Target, a putative gamma-glutamylcyclotransferase from Pseudomonadota: MQNNDADALVNLRPENLFIYGSLAPGCPNHHIVDHIQGEWQPGTVEGYLVPKGWGAAMGFPGIVVTGSTKPKEKVKGMMLSSSQLRDNWAMLDDFEGEQYERIIVPVKLESGHIVDAYIYQIKPSK

Starting design, a 63-residue minibinder: QANYPGMSLASRPSLARIRIKRKIIEAFMDMIEDLEENFPDDEIAKEIIKRLEELKKIVAALP

Backbone model:
């Protein structure tokens, strides 16, 4: 009973997505993630916003976390914790498109706890 | 609530409609970047960039 039970428990573990743009609650594209059951918590990620990515044309500039020499700032957003994210990464990657890449970053929650989450950042220039 | 010019609170675009709008905006951004990179001091290129920026804003504001 060991491997099947452990695999089932791993598949139920929540993953985290930090959302700082149009998919956030109260934002124009939030309905795209409405079907993903989970918990939403406010938090911050250290990075800086740039007028890049197609979302910037919609009023949602992209974040740069890695590959920059600029001083990082606190970027506010909402973290979604859900065991259903594993079934939705392909749809989320399709929504964001090729200008963004999905990476793991530390998120500081309002509680003061720091947790790892996925984020869509602007791809570094080559 | 987050609002764009020309967008209503009742508007809920499908993923397919968002993908089309995304691809069009990306194409305008690519053209602007190409002009900036290859013709940084050309006055005609600067005027074309200005018009592409205007078109990009128009597309972004569509429902």
């Amino acid at each position: 009973m060991q491997n099947n039970d452990a695999d089932a428990l791993v598949n139920l573990r929540p993953e985290n997505l930090f959302i700082y743009g149009s998919l956030a609650p109260g934002c124009p594209n939030h309905h795209i993630v409405d079907h993903i059951q989970g918990e939403w918590q406010p938090g911050t990620v250290e990075g800086y916003l740039v007028p890049k990515g197609w979302g910037a044309a919609m009023g949602f500039p992209g974040i740069v976390v890695t590959g920059s020499t600029k001083p990082k700032e606190k970027v506010k957003g909402m973290m979604l914790s859900s065991s259903q994210l594993r079934d939705n990464w392909a749809m989320l990657d399709d929504f964001e498109g090729e200008q963004y890449e999905r990476i793991i970053v530390p998120v500081k929650l309002e509680s003061g706890h720091i947790v790892d989450a996925y984020i869509y950042q602007i791809k570094p220039s080559k | 609530q987050a609002n764009y010019p020309g967008m209503s609170l009742a508007s809920r675009p499908s993923l397919a409609r968002i993908r089309i709008k995304r691809k069009i905006i990306e194409a305008f951004m690519d053209m602007i970047e190409d002009l900036e990179e290859n013709f940084p001091d050309d006055e005609i290129a600067k005027e074309i960039i200005k018009r592409l920026e205007e078109l990009k804003k128009i597309v972004a504001a569509l429902p």

The site is a largely helical surface where the target's hydrophobic Ile32, Trp54, Ala57, Met58 and Phe95 lie among polar His31, Asp94 and Gln99. The binder's first helix supplies most contacts: Leu15, Ile18, Ile25 and Met29 cover hydrophobic side chains, while Arg19 and Arg22 form salt bridges with target Asp94. Its N-terminal loop and second helix also reach the target. All structures and binding changes here are computed, not measured.

Design 1 carries P13E, which appears to boost predicted binding over the start. Pro13, in the first helix, rests against target His31 and hydrogen-bonds to it through the backbone, whereas Glu13 makes no lasting contact. The pose shifts, however, and binder Tyr4 leaves target Pro28 for Ala90 and Met91, gaining a hydrogen bond to Asp94. The benefit plausibly comes from this reseating. This design becomes the current lead.

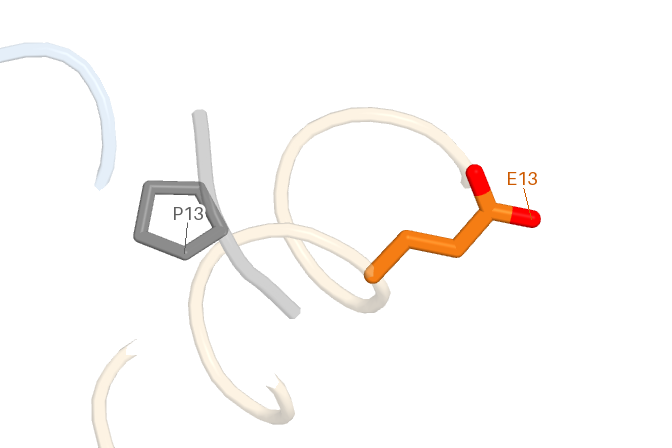
P13E, with the old binder laid onto the new pose, the old side chain gray and the new one orange; target residues, blue in close-ups, are too distant to be drawn. These views use one predicted model apiece and draw its polar contacts as dashes; the text follows the consensus of the predictions, so the two can differ.

Design 2 tries L15N and is modelled as looser than the current lead. Leu15, in the first helix, sits against target Ile32, Met91 and Phe95; Asn15 reaches only Ile32. Binder Arg22 also loses its salt bridge, and Tyr4 some packing. A short polar amide is probably a poor cover for this hydrophobic patch.

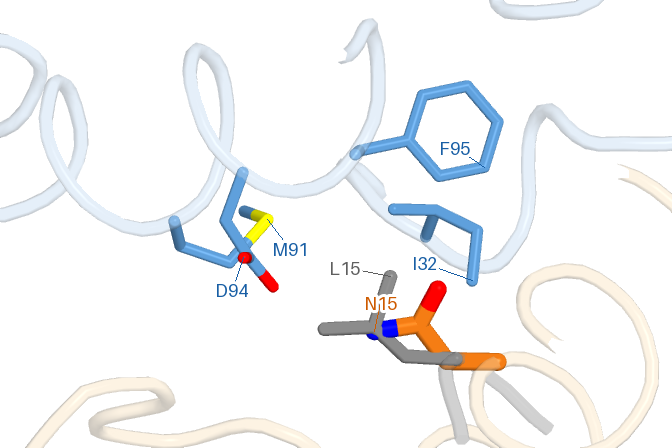
L15N with target Ile32, Met91, Asp94 and Phe95.

For design 3, Y4F, the predicted change in binding is negligible. Removing the hydroxyl from this loop residue costs the hydrogen bond to target Asp94, and the ring now touches only Met91. That bond therefore seems dispensable, perhaps because water competes well for both partners. Tyr4 stays.

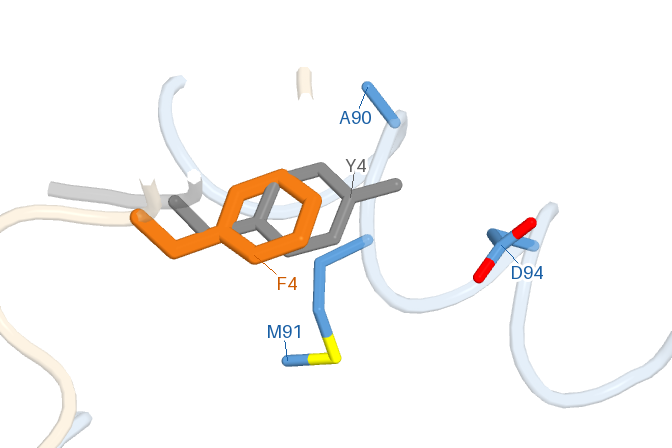
Y4F with target Ala90, Met91 and Asp94.

In design 4, L15F and K56A render the binder stickier in the model. Phe15 keeps leucine's hydrophobic partners and adds target Asp94, while Ala56, in the second helix, nearly gives up lysine's contact with target Ala57. Binder Arg22 loses its salt bridge and Tyr4 leaves target Ala90. Fuller coverage by the ring is a reasonable explanation, but neither mutation is tested alone. Both enter the current lead.

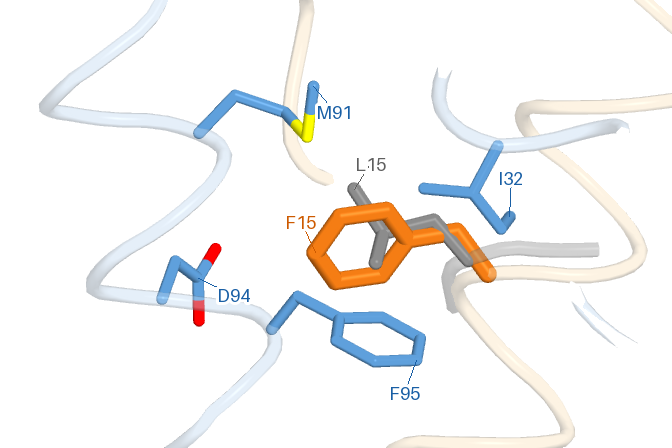
L15F with target Ile32, Met91, Asp94 and Phe95.

Design 5, M7L, appears neutral for predicted binding. Met7, in the loop, lies against target Ile32, His35 and Met91. The shorter, branched leucine misses Met91, while binder Tyr4 regains target Ala90. Either hydrophobic side chain seems adequate, and Met7 stays.

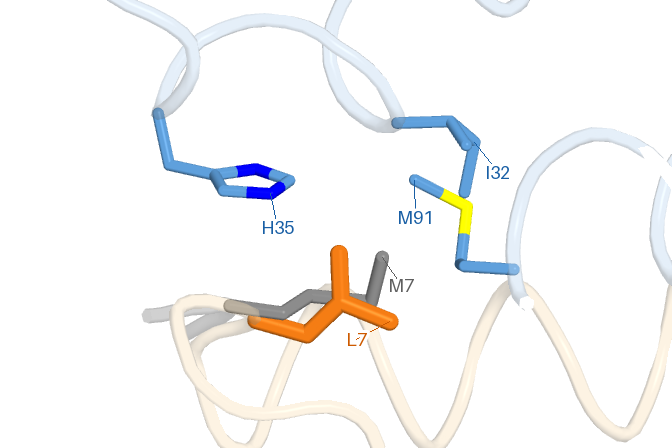
M7L with target Ile32, His35 and Met91.

Design 6 combines A2R, P5E, M7H and E26N and is expected to be far looser than the current lead. The complex cannot be modelled reliably, so the new contacts are unknown. Of the replaced residues, Met7 covers a hydrophobic patch, Glu26 meets target Gln99, Pro5 grazes target His35 and Ala2 has no stable partner. A more polar, flexible loop may be to blame, but the mutations cannot be separated.

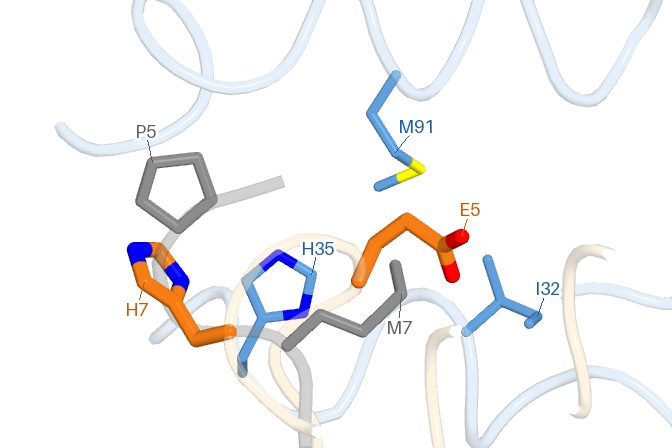
M7H and P5E, laid onto the earlier design's pose, with target Ile32, His35 and Met91.

For design 7, with P5V, G6Q, R19K and E26Q, computed binding decreases. Lys19 preserves the salt bridge to target Asp94, Gln26 adds a hydrogen bond to target Gln99, and positions 5 and 6 remain marginal. The contacts do not explain the loss, though replacing proline and glycine could alter the loop's preferred shape.

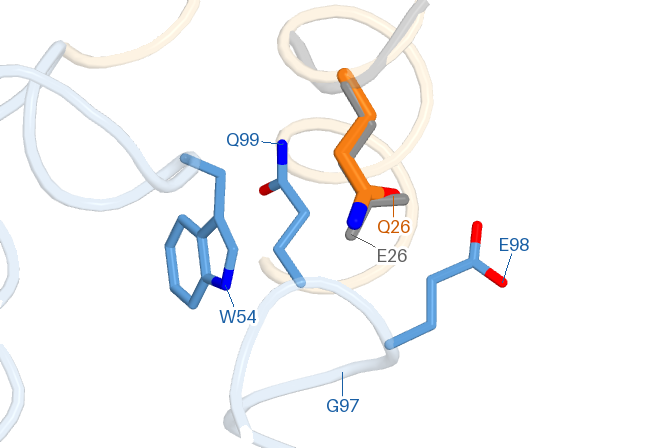
E26Q with target Trp54, Gly97, Glu98 and Gln99.

In design 8, M7L and I58E leave the modelled binder no more or less sticky. Leu7 again misses target Met91, and position 58, in the second helix, stays off the target. Binder Arg22 recovers its salt bridge and Tyr4 its contact with target Ala90, while Ser11 loses a hydrogen bond to the backbone of target His31. The current lead stands.

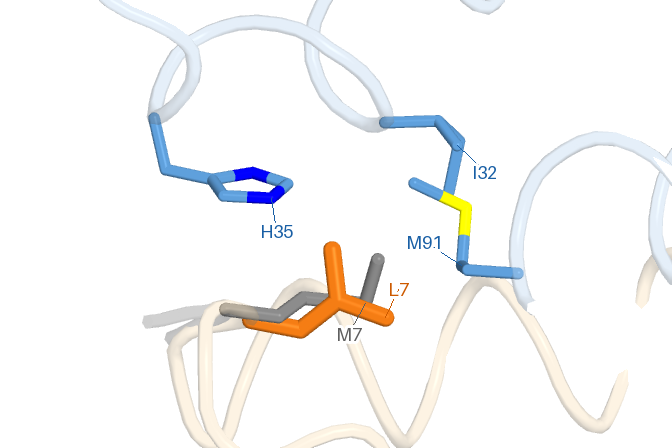
M7L with target Ile32, His35 and Met91.

Design 9 pairs Y4N with A60M and appears to compromise predicted binding. Asn4 only brushes target Met91 and loses Asp94. Met60, in the second helix, adds target Trp54 to alanine's partners, Ala57 and Met58, but binder Ile25 comes off target Ala57. Losing the ring, crowding by methionine, or both could be responsible.

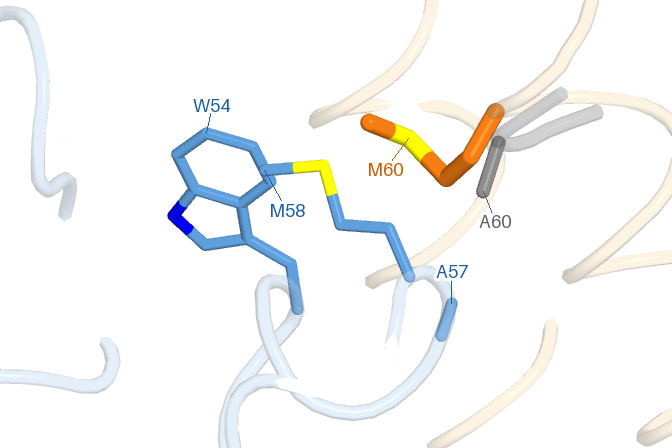
A60M with target Trp54, Ala57 and Met58.

Design 10 carries Y4S, F15I, R19Q and A60K and is modelled as much looser than the current lead, with no dependable pose. It removes the rings that cover target Met91, neutralizes a partner of target Asp94, and puts a long charged side chain where alanine meets target Ala57 and Met58. Any of these might contribute.

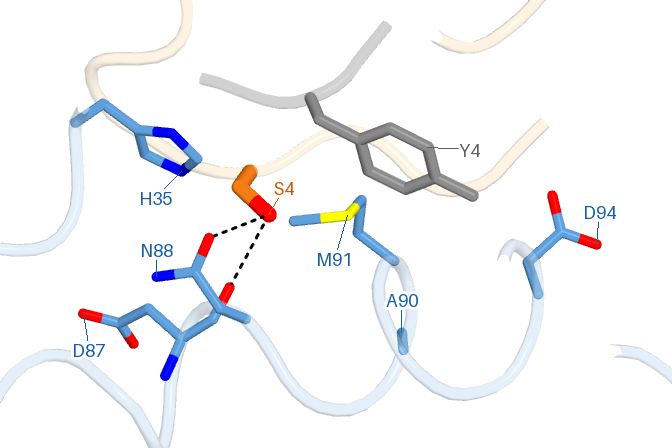
Y4S with target His35, Asp87, Asn88, Ala90, Met91 and Asp94.

For design 11, with A2K, R12N, M29Q and I44T, computed binding increases. Positions 2, 12 and 44 have no lasting target contact before or after. In the first helix, Met29 lies against target Gly53 and Trp54, whereas Gln29 hydrogen-bonds to the Gly53 backbone and to Gln99. Binder Arg22 also regains its salt bridge. An amide seems well matched to these polar groups, although its contribution is not isolated. All four mutations pass into the current lead.

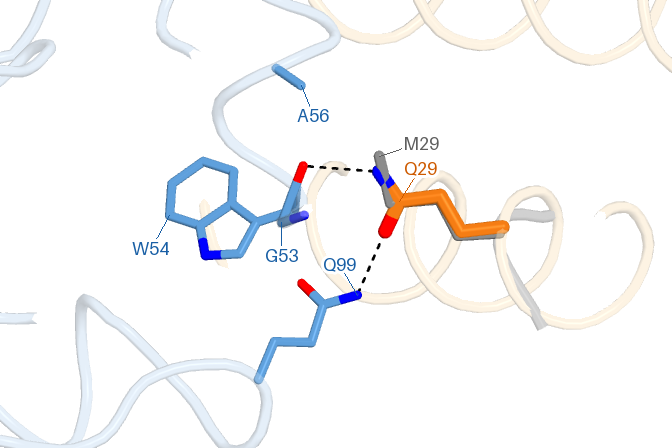
M29Q with target Gly53, Trp54, Ala56 and Gln99.

In design 12, Y4A, I25V, Q29W and A60S render the modelled binder far less sticky. Ala4 touches target His35 and Met91 but loses Asp94, and the shorter Val25 loses target Ala57. Trp29 keeps the bond to target Gly53 and reaches Ala57, but gives up Gln99. Ser60 retains alanine's contacts. Thinner packing and lost hydrogen bonds probably add up.

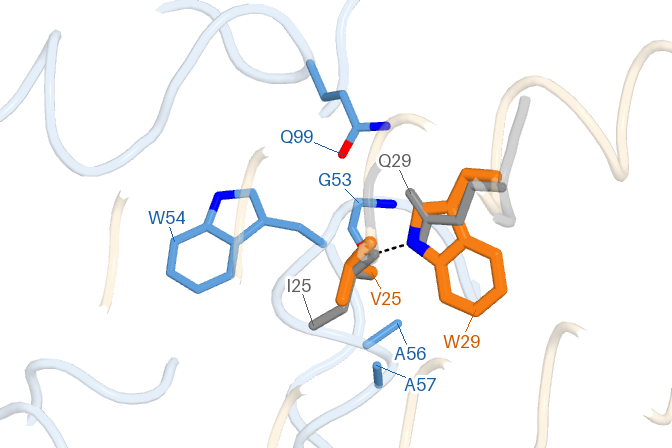
Q29W and I25V with target Gly53, Trp54, Ala56, Ala57 and Gln99.

Design 13, with M7L, F15Y, Q29H and A60V, appears to weaken predicted binding. Tyr15 gains hydrogen bonds to target Asp94 and the backbones of Met91 and Phe95. However, His29 loses target Gly53, binder Ser11 loses its bond to target His31, and Tyr4 packs less against Asp94. Leu7 behaves as before, and Val60 keeps alanine's partners. The new bonds may not repay the cost of burying a hydroxyl, though the other mutations cloud the cause.

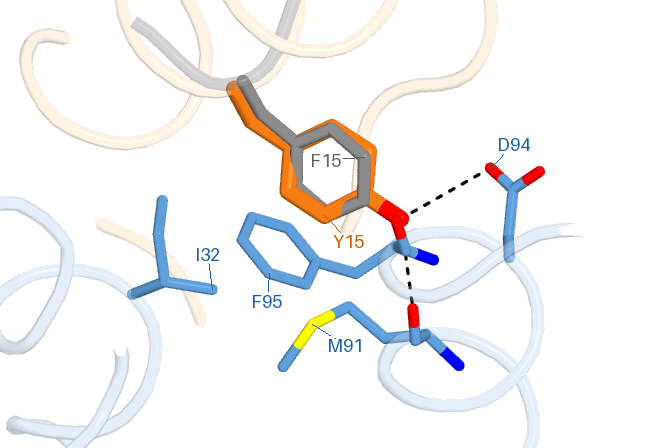
F15Y with target Ile32, Met91, Asp94 and Phe95.

Design 14 makes M7L alone and is expected to be on par with the current lead. Leu7 holds target Ile32 and His35 but not Met91, and binder Ser11 loses its bond to the target His31 backbone. Neither lost contact seems essential.

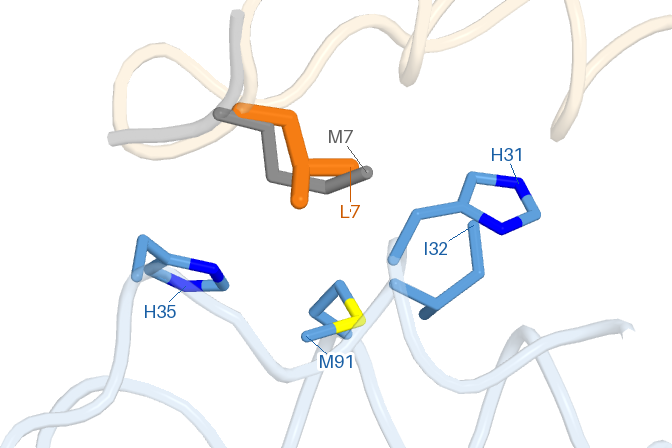
M7L with target His31, Ile32, His35 and Met91.

For design 15, with N3I, M7L, S11D and I20V, computed binding is essentially unchanged. Positions 3 and 20 remain off the target, and Leu7 repeats its pattern. Asp11 trades serine's hydrogen bond for a faint touch on target His31 and Ile32, again suggesting that this bond matters little. None is carried forward.

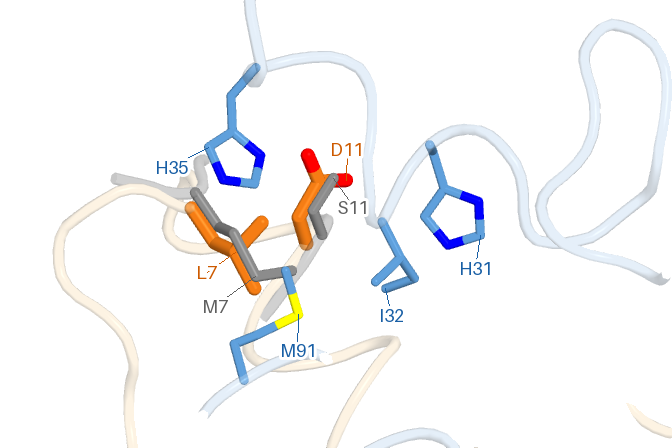
M7L and S11D with target His31, Ile32, His35 and Met91.

In design 16, F15W renders the modelled binder far less sticky. Trp15 touches the same target residues as phenylalanine, but the neighbors suffer: binder Tyr4 stops packing against target Asp94, and Arg22 loses both its salt bridge and its contact with target Gly97. The larger indole probably overfills the space.

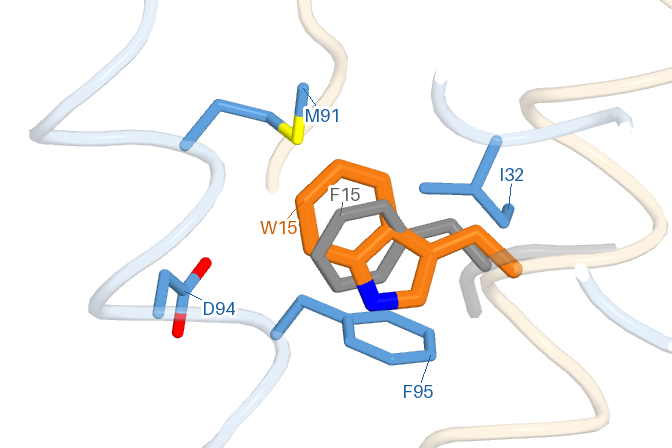
F15W with target Ile32, Met91, Asp94 and Phe95.

The best overall is design 11, predicted with a confident interface to bind far better than the start. It carries A2K, R12N, P13E, L15F, M29Q, I44T and K56A.

Final sequence: QKNYPGMSLASNESFARIRIKRKIIEAFQDMIEDLEENFPDDETAKEIIKRLEELAKIVAALP

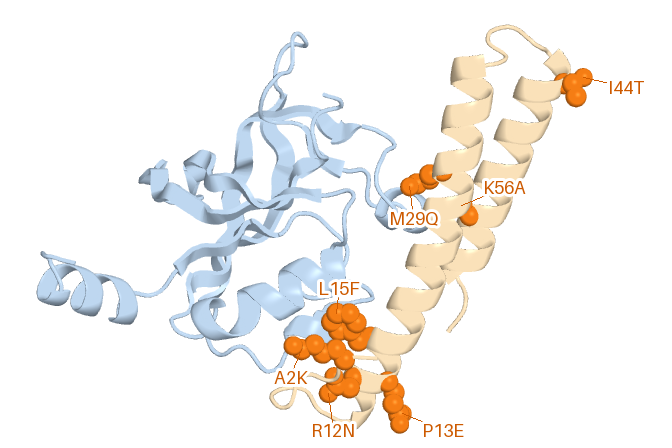
The final complex, target pale blue and binder pale orange, with side chains that differ from the start as orange spheres.

The predictions favor a helix that covers the target's hydrophobic surface and pairs with the polar groups around it. Binder position 15 wants a medium-sized hydrophobic side chain against target Ile32, Met91 and Phe95, with phenylalanine in the best design; asparagine and tryptophan are the ones most clearly to avoid. Binder Ile18 and Ile25 continue the cover over target Trp54, and Arg19 and Arg22 complement target Asp94, although Ile18 and Arg22 are never varied. Glutamine at 29 offers hydrogen bonds to target Gly53 and Gln99.

In the binder's loop, the predictions favor an aromatic ring at 4 and methionine or leucine at 7, with glutamate over proline at 13 in the helix. Alanine at 60 sits well against target Ala57 and Met58. Every design that removes the ring at 4 or replaces Ala60 fares worse, though always alongside other mutations. Extra hydrogen bonds or bulk alone do not assure better predicted binding, particularly when neighboring contacts are lost.